The target is the Cyclophilin TM1367-like domain-containing protein.

Target sequence: MRIKLIFDEKEEVLAELFDTGCAKAIYDILPIEANLNTWGDEFYFSIPLEYPLDETATLKVKAGDIGYWPPGKAMAIFFGPTPASVDENPVPASEVNIIGRLLEDPAKLKKFKKFKKIKIVSL

Starting nanobody, numbered sequentially rather than by an antibody scheme: QLQLVESGGGLVQAGGSLRLSCTASGSTYDMGWFRQGPGKEREFVAYIFSGGGGIYYADSVKGRFTISRDNAKNTLYLQMNSLKSEDTAVYYCAARANPLSSRGVWGKGTRVTVSS

Predicted structure:
Amino acid sequence: MRIKLIFDEKEEVLAELFDTGCAKAIYDILPIEANLNTWGDEFYFSIPLEYPLDETATLKVKAGDIGYWPPGKAMAIFFGPTPASVDENPVPASEVNIIGRLLEDPAKLKKFKKFKKIKIVSL
Amino acid sequence: QLQLVESGGGLVQAGGSLRLSCTASGSTYDMGWFRQGPGKEREFVAYIFSGGGGIYYADSVKGRFTISRDNAKNTLYLQMNSLKSEDTAVYYCAARANPLSSRGVWGKGTRVTVSS
Repeated sequence: MRIKLIFDEKEEVLAELFDTGCAKAIYDILPIEANLNTWGDEFYFSIPLEYPLDETATLKVKAGDIGYWPPGKAMAIFFGPTPASVDENPVPASEVNIIGRLLEDPAKLKKFKKFKKIKIVSL
Repeated sequence: QLQLVESGGGLVQAGGSLRLSCTASGSTYDMGWFRQGPGKEREFVAYIFSGGGGIYYADSVKGRFTISRDNAKNTLYLQMNSLKSEDTAVYYCAARANPLSSRGVWGKGTRVTVSS
């Protein structure tokens, strides 16, 4: 399922949501607008969805992965090391459901850390 | 460079309590606690996310541990109650120095041993 990430109404990034229960539930509530937060090279933001950890739950993420973090009701977008990382790979604070991926180079998002808002739309 | 120093670890019997402290040498953005038990990977315990992200606990410590910070003293606390043998670990403080930092700054850790 194709989506577009829009940062401060200025920069757009193509992504996709997978065919999982959590990812479908997120797709069904698009568009989403939220205040953008950072945690190292991770964007996270609360969304109007409560969903438990599922069969995709993992601590092992890669740059470009999009996850859902139940404790914060949050989507997470990983694009480099986080405060929990020991190398250049992202490490989430705790398990996330893997719900999608960026279709563009994750390193592009490093320049977006000062943006304050995100909008997510279906394509 | 930001430095973090943990203290308050020690030997305690199961059911007991300990309070850990982490003093930062300067201002911090977000802060939290991680731990590493014998032969285990480092795991998340509790974290204070800045910017409205809130406070989060690992399921294994919810209701027993309380994280707090005193910004005037640059100090993070972890109150640990109803301790169990599986809480035996080296406890590490982690923080970001500023909102644009990617990797965290880590303390050297403080050892907690829970005897049954």

All structures and binding changes here are computed predictions, and none has been measured.

## Step 1: D30M/Y56H

D30M/Y56H is predicted to bind far more weakly than the starting design, which remains the template. The binder's Tyr56, just past CDR2, rests against target Trp69 and Pro71, while Asp30 in CDR1 only grazes target Trp39. The variant cannot be placed reliably, so its contacts are unknown. A smaller, more polar histidine may cover that nonpolar patch poorly, though either mutation could be responsible.

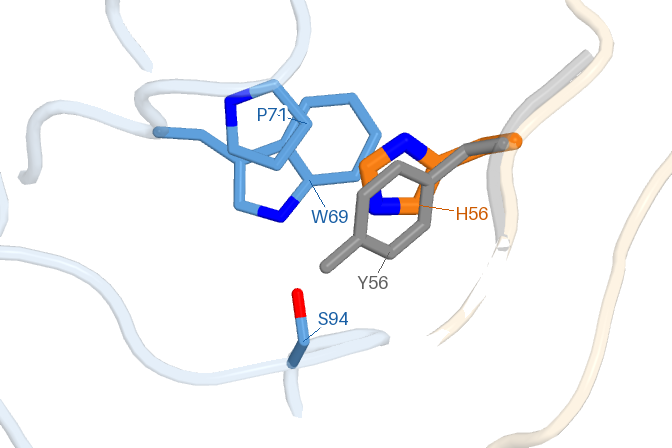
Y56H overlaid on the template's pose, with the old side chain gray, the new one orange, and target Trp69, Pro71 and Ser94 blue. Throughout, dashed lines are the polar contacts of just the one model drawn; only those that persist from model to model count as bonds in the text.

## Step 2: S50D/S101D

With S50D/S101D, computed binding is about level, and the template stays. Both serines lie at the rim, Ser50 of CDR2 near target Tyr44 and Ser101 of CDR3 near target Gly40. The aspartates also make only glancing contact, which may be why their charge is tolerated. The binder's Arg96 loses its hydrogen bond to the target's Thr38 backbone at no evident net cost.

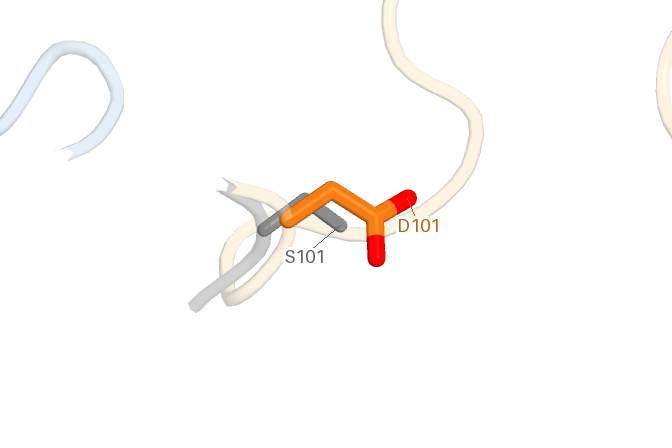
S101D, with no target residue near enough to draw.

## Step 3: Y47P/G104L

Y47P/G104L ranks far worse and is dropped. In the template, Tyr47, just before CDR2, lies against target Trp39 and hydrogen-bonds to it, while Gly104 in CDR3 bonds backbone to backbone with target Pro83. No dependable binding mode emerges for the variant. Proline removes the aromatic ring and may distort its strand, and leucine may crowd a close approach between the chains.

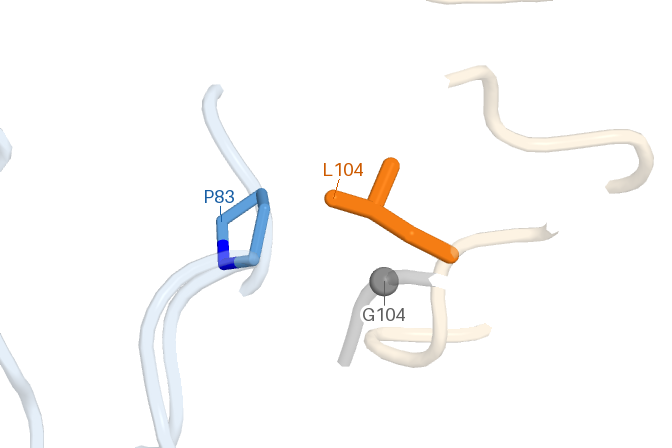
G104L beside target Pro83.

## Step 4: F49R/Y56M

F49R/Y56M is expected to hurt badly, so the template is unchanged. The binder's Phe49 in CDR2 nestles among target Trp39, Tyr44 and Trp69, sharing the last with the binder's Tyr56. The variant's position on the target is uncertain. It plausibly suffers from trading both rings for flexible chains, one of them charged, over an aromatic surface.

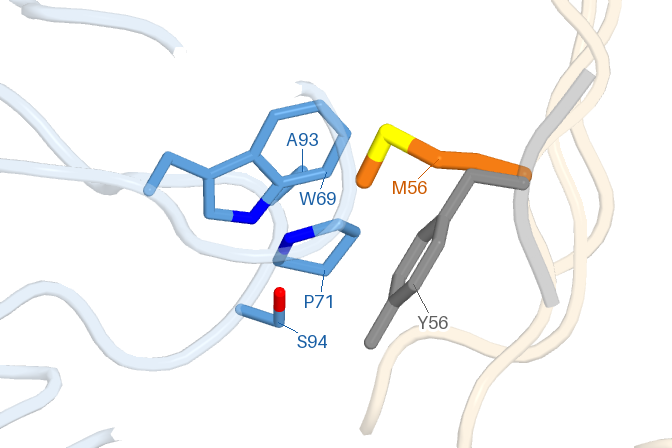
Y56M overlaid on the template's pose, with target Trp69, Pro71, Ala93 and Ser94.

## Step 5: R96N/S102Q

Computed binding goes down sharply with R96N/S102Q, and neither mutation is kept. In the template's CDR3, Arg96 runs along target Trp39 and Pro83 and hydrogen-bonds to the Thr38 backbone, while the binder's Ser102 bonds to target Asp41. The variant yields no trustworthy complex. Asparagine may be too short to replace arginine's packing, and glutamine too long to reproduce serine's bond.

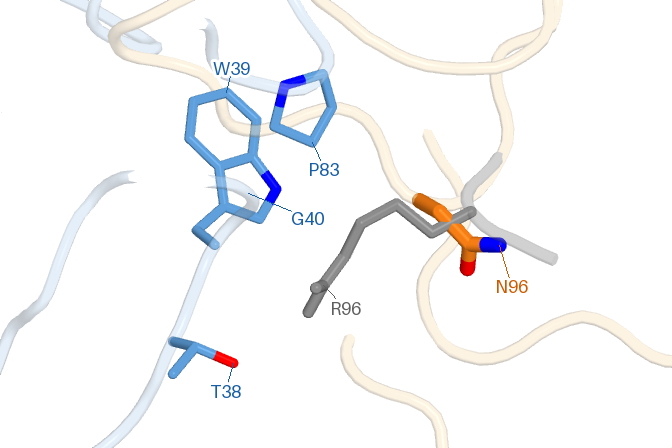
R96N overlaid on the template's pose, with target Thr38, Trp39, Gly40 and Pro83.

## Step 6: Y47Q/R103T

Y47Q/R103T is predicted to bind much more weakly and is set aside. It removes both the binder's Tyr47 ring, which meets target Trp39, and the charge that lets its Arg103 form a salt bridge with target Glu88. Either loss could matter, and there is no reliable placement to show what the replacements do.

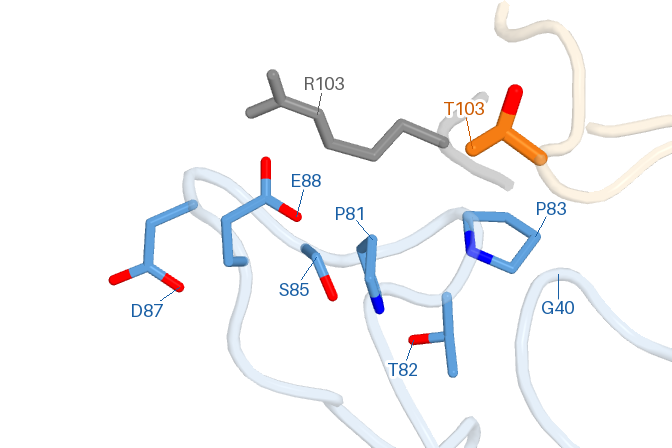
R103T near target Pro81, Pro83, Asp87 and Glu88.

## Step 7: G104Q

G104Q alone ranks worse, so glycine stays. The template's hydrogen bond from Gly104 to target Pro83 uses only backbone atoms, which glutamine also has, yet the variant finds no convincing binding mode. This suggests that the position needs glycine's small size or its freedom to adopt unusual backbone angles.

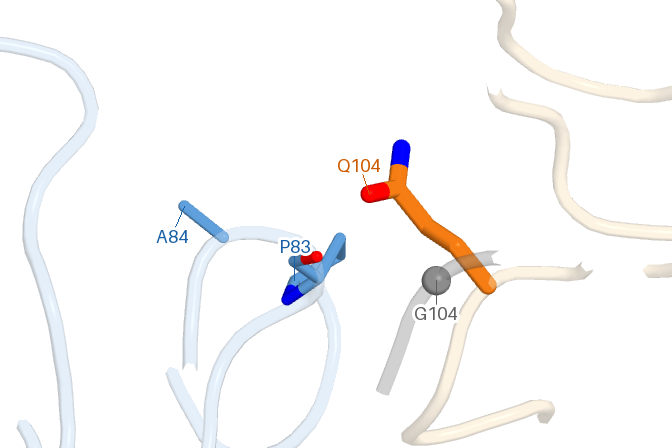
G104Q next to target Pro83 and Ala84.

## Step 8: G51S/Y56L

G51S/Y56L is expected to hurt and is not carried forward. The template's Gly51 in CDR2 just brushes target Asn37, and the variant's contacts cannot be read with confidence. Leucine keeps binder position 56 hydrophobic but offers target Trp69 and Pro71 no flat ring. That may explain the loss, although serine could also restrict the glycine-rich loop.

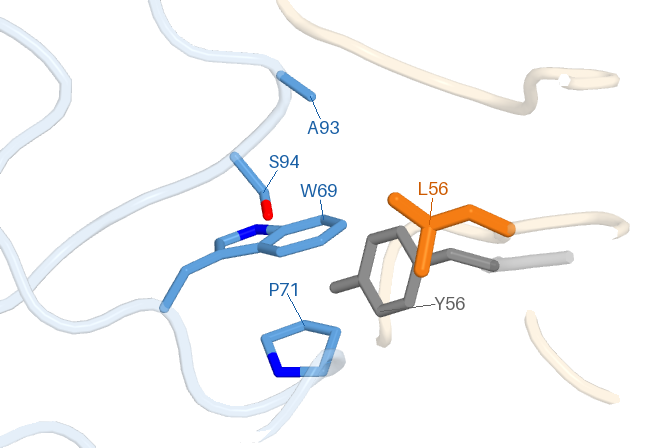
Y56L with target Trp69, Pro71, Ala93 and Ser94.

## Step 9: P99F

P99F is predicted to bind more tightly and becomes the template. Pro99 in the binder's CDR3 hardly reaches target Thr38, whereas phenylalanine settles against both Thr38 and Lys113. Threonine's methyl group and lysine's hydrocarbon stem offer nonpolar surface even though both residues are polar. Covering it is the likely gain, and removing proline may also let the loop adjust.

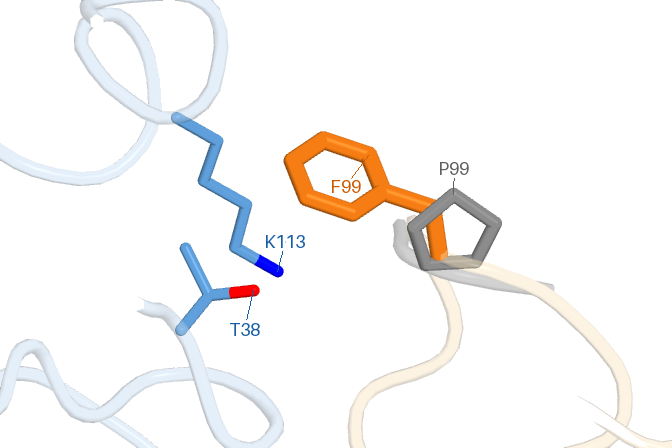
P99F beside target Thr38 and Lys113.

## Step 10: G52D/R103Y

Computed binding goes up with G52D/R103Y, and both mutations join the template. In CDR2, Gly52 has no consistent partner, but Asp52 makes a backbone hydrogen bond to target Asn37. In the Phe99 template, Arg103 leans on target Pro81 and bonds to the Val86 backbone. Its replacement, Tyr103, spreads over target Pro81, Ser85 and Asp87 and bonds to the Asp87 backbone.

The binder's framework Phe34 loses contact with target Trp39, but the gains apparently outweigh this. Neither mutation can be credited alone.

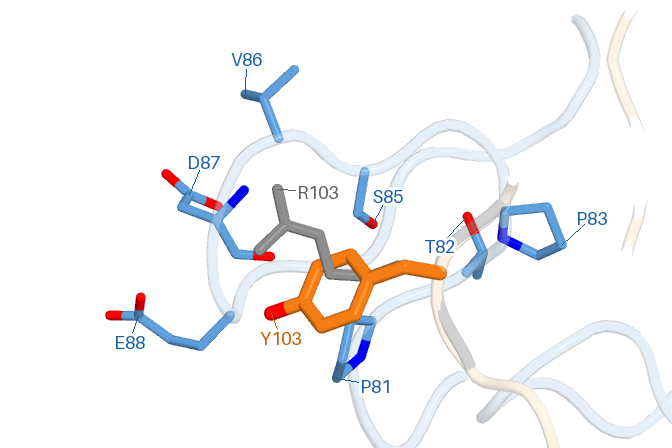
R103Y along the target stretch from Pro81 to Glu88.

## Step 11: S101G/S102V

S101G/S102V ranks about the same, and the template keeps its serines. Binder position 101 skims target Gly40 either way. The binder's Ser102 hydrogen-bonds to target Asp41 and Lys113 and touches Pro81, while valine gives up the bonds and sits against Asp41 and Pro81. Compact nonpolar contact may roughly offset the polar interactions lost.

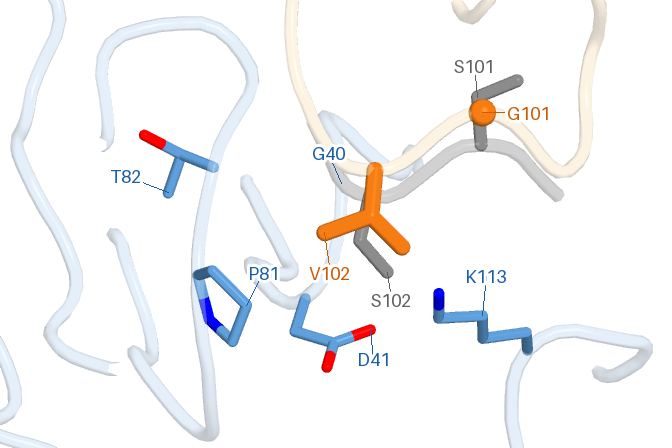
S101G/S102V with target Gly40, Asp41, Pro81, Thr82 and Lys113.

## Step 12: S50G/R96E

S50G/R96E is expected to help, and it becomes the template. Binder position 50 has no lasting contact before or after. Despite the reversed charge, Glu96 keeps arginine's packing against target Trp39 and Pro83, and its hydrogen bond goes to the target backbone at Gly40 instead of Thr38. Reach and a polar tip may therefore matter more here than positive charge.

Elsewhere, binder Phe34 gains contact with target Trp39 and Ala84, and binder Phe99 adds a backbone hydrogen bond to target Thr38. The binder's Phe44, Ser102 and Tyr103 lose packing with target Trp69, Pro81 and Ser85, respectively. Either mutation could drive this resettling.

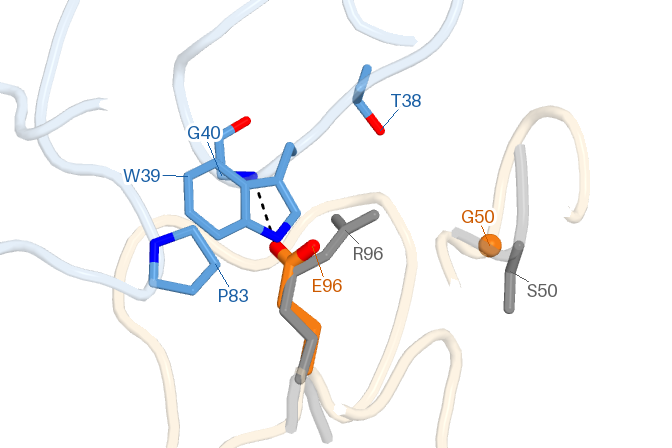
S50G/R96E with target Thr38, Trp39, Gly40 and Pro83.

## Step 13: F49L

Computed binding goes down steeply with F49L, which is discarded. The binder's Phe49 spans target Trp39, Tyr44 and Trp69, but leucine reaches only Tyr44. Binder Asp52 also loses its backbone bond to target Asn37, and binder Phe44 parts from target Ser94. As a lone mutation, this is good evidence that hydrophobicity is not enough here, probably because a broad ring is needed to engage the whole aromatic cluster.

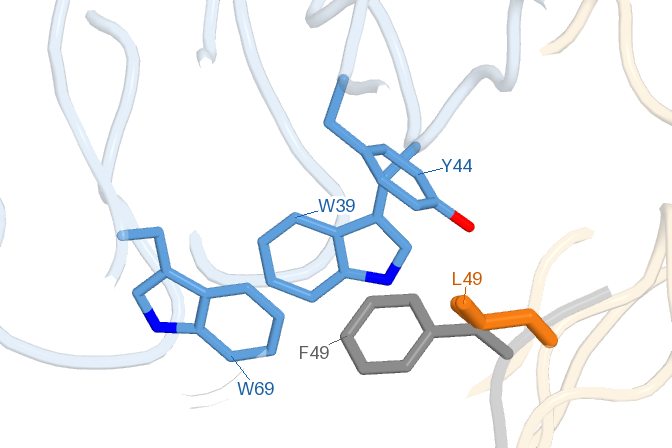
F49L among target Trp39, Tyr44 and Trp69.

## Step 14: Y29N/S101T

Y29N/S101T ranks far worse, leaving the template as it is. Tyr29 in CDR1 lightly touches target Thr38, and the template's Ser101 now makes a backbone hydrogen bond to target Lys113. Neither replacement holds a steady contact.

Target Trp39 loses its packing with binder Phe34 and Glu96, and Phe34 also leaves target Ala84. Restored contacts from binder Ser102 to target Pro81 and from binder Gly104 to target Pro83 do not compensate. Branched threonine may shift CDR3, or the lost tyrosine may have supported the loops.

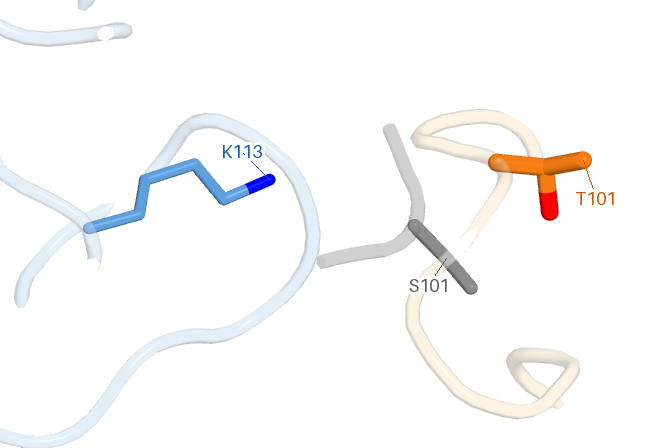
S101T near target Lys113.

## Step 15: D52L/S101Q

D52L/S101Q is predicted to bind more weakly and is not kept. The backbone bonds from binder positions 52 and 101 to target Asn37 and Lys113 both survive. Leucine adds contact with target Asn35 but cannot make the hydrogen bond that the template's Asp52 now forms with target Tyr44. Losing that polar partner is a plausible cause, though glutamine may contribute.

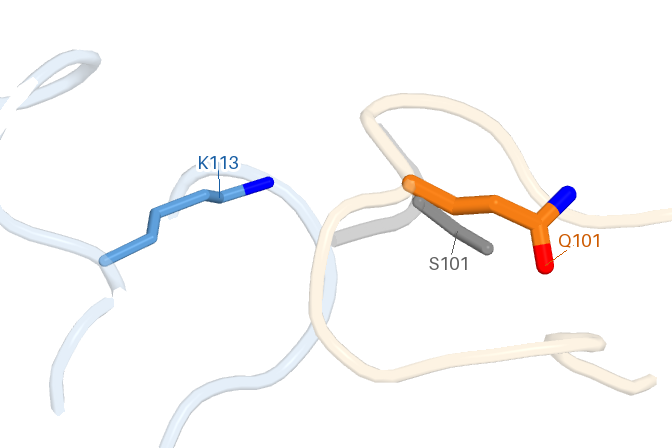
S101Q near target Lys113.

## Step 16: Y47W/G104D

Y47W/G104D is expected to hurt greatly, and the template stands. The binder's Tyr47 still lies against target Trp39 and bonds to it, while Gly104 is by now only in faint contact with target Thr82 and Pro83. The variant has no reliable placement. Tryptophan may be too bulky for the tyrosine's site, and aspartate may share glutamine's difficulty in replacing glycine in step 7.

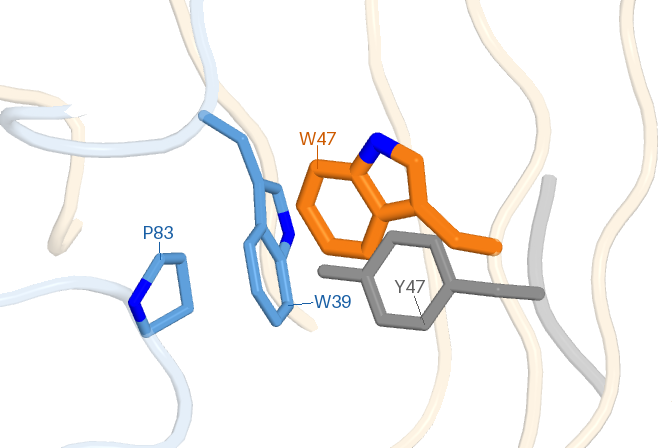
Y47W with target Trp39 and Pro83.

## Step 17: N98S/Y103G

N98S/Y103G ranks better and becomes the template. Binder position 98, in CDR3, has no regular target partner as either residue. The binder's Tyr103 rests on target Pro81 and Asp87, whereas glycine only skirts target Gly40, Asp41 and Pro81 to Pro83.

Binder Tyr47 also loses its hydrogen bond to target Trp39, and binder Glu96 and Phe44 lose packing with target Trp39 and Ser94, respectively. The contacts do not explain the improvement. Either mutation might ease strain in the loop.

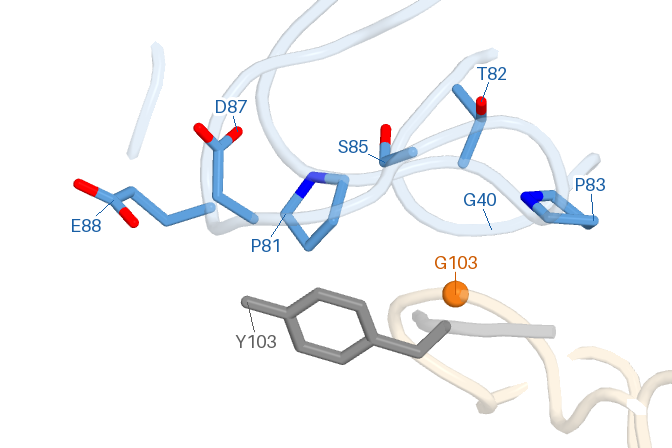
Y103G with target Gly40, Pro81, Thr82, Pro83 and Asp87.

## Step 18: G103L

G103L is predicted to bind far more weakly, so glycine is retained. Leucine replaces glycine's light touches with firmer contact on target Pro81, which does not account for the drop. Bulk alone is an incomplete explanation, since earlier templates accommodate arginine and tyrosine here. The present loop may depend on glycine's flexibility, or fit leucine's branched shape poorly.

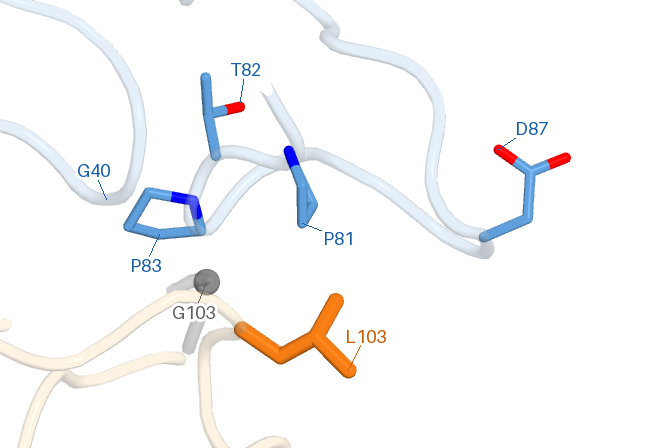
G103L with target Gly40, Pro81, Thr82, Pro83 and Asp87.

## Step 19: D52Y/S102Y

With D52Y/S102Y, computed binding goes down by a wide margin, and the template is unchanged. The binder's Asp52 hydrogen-bonds to target Asn37 and Tyr44, and its Ser102 to target Asp41. The variant gives no credible complex. Large rings may not fit where these short polar residues sit, though the two effects cannot be separated.

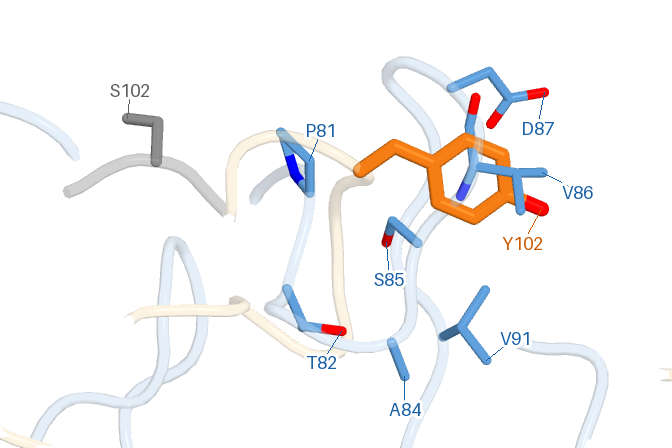
S102Y overlaid on the template's pose, near target Pro81, Thr82, Ser85 and Asp87.

## The resulting design

The best design overall comes from step 17. It carries S50G/G52D/R96E/N98S/P99F/R103G, ranks far better than the start, and has a confidently predicted interface.

Final sequence: QLQLVESGGGLVQAGGSLRLSCTASGSTYDMGWFRQGPGKEREFVAYIFGGDGGIYYADSVKGRFTISRDNAKNTLYLQMNSLKSEDTAVYYCAAEASFLSSGGVWGKGTRVTVSS

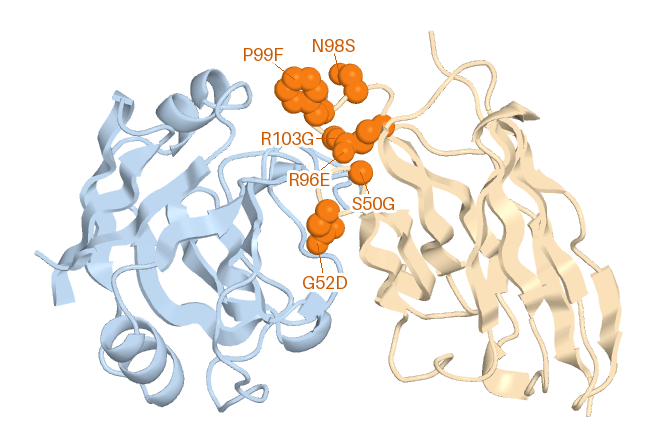
The whole final complex, with the target pale blue, the binder pale orange, and side chains that differ from the start as orange spheres.

## What this target wants from a binder

The predictions favor aromatic binder residues over the target's Trp39, Tyr44 and Trp69. Binder Phe49 bridges this cluster and has the most direct support. The binder's Phe34 and Tyr47 also meet target Trp39, and its Tyr56 covers target Trp69, Pro71 and Gly72. Nearby, binder Trp106 bonds to the target's Pro83 backbone and rests on Ala84, and binder Phe44 meets target Ala93. The roles of binder Phe34, Phe44 and Trp106 rest on modelled contacts alone.

Around this core, the predictions favor modest polar side chains on the binder: Asp52 for target Asn37 and Tyr44, Glu96 for the target's Gly40 backbone, and Ser102 for target Asp41, though valine is tolerated at 102 in one pairing. A phenylalanine at binder position 99 adds packing on target Lys113, while the backbone of binder residues 99 to 101 bonds to target Thr38 and Lys113. Glycine is favored at binder positions 103 and 104.

The clearest things to avoid in the binder are leucine at 49 or 103 and glutamine at 104, each predicted to hurt alone. Replacing Tyr47 or Tyr56, or putting a bulky residue at 52 or 102, also looks unfavorable, although that evidence comes only from paired mutations.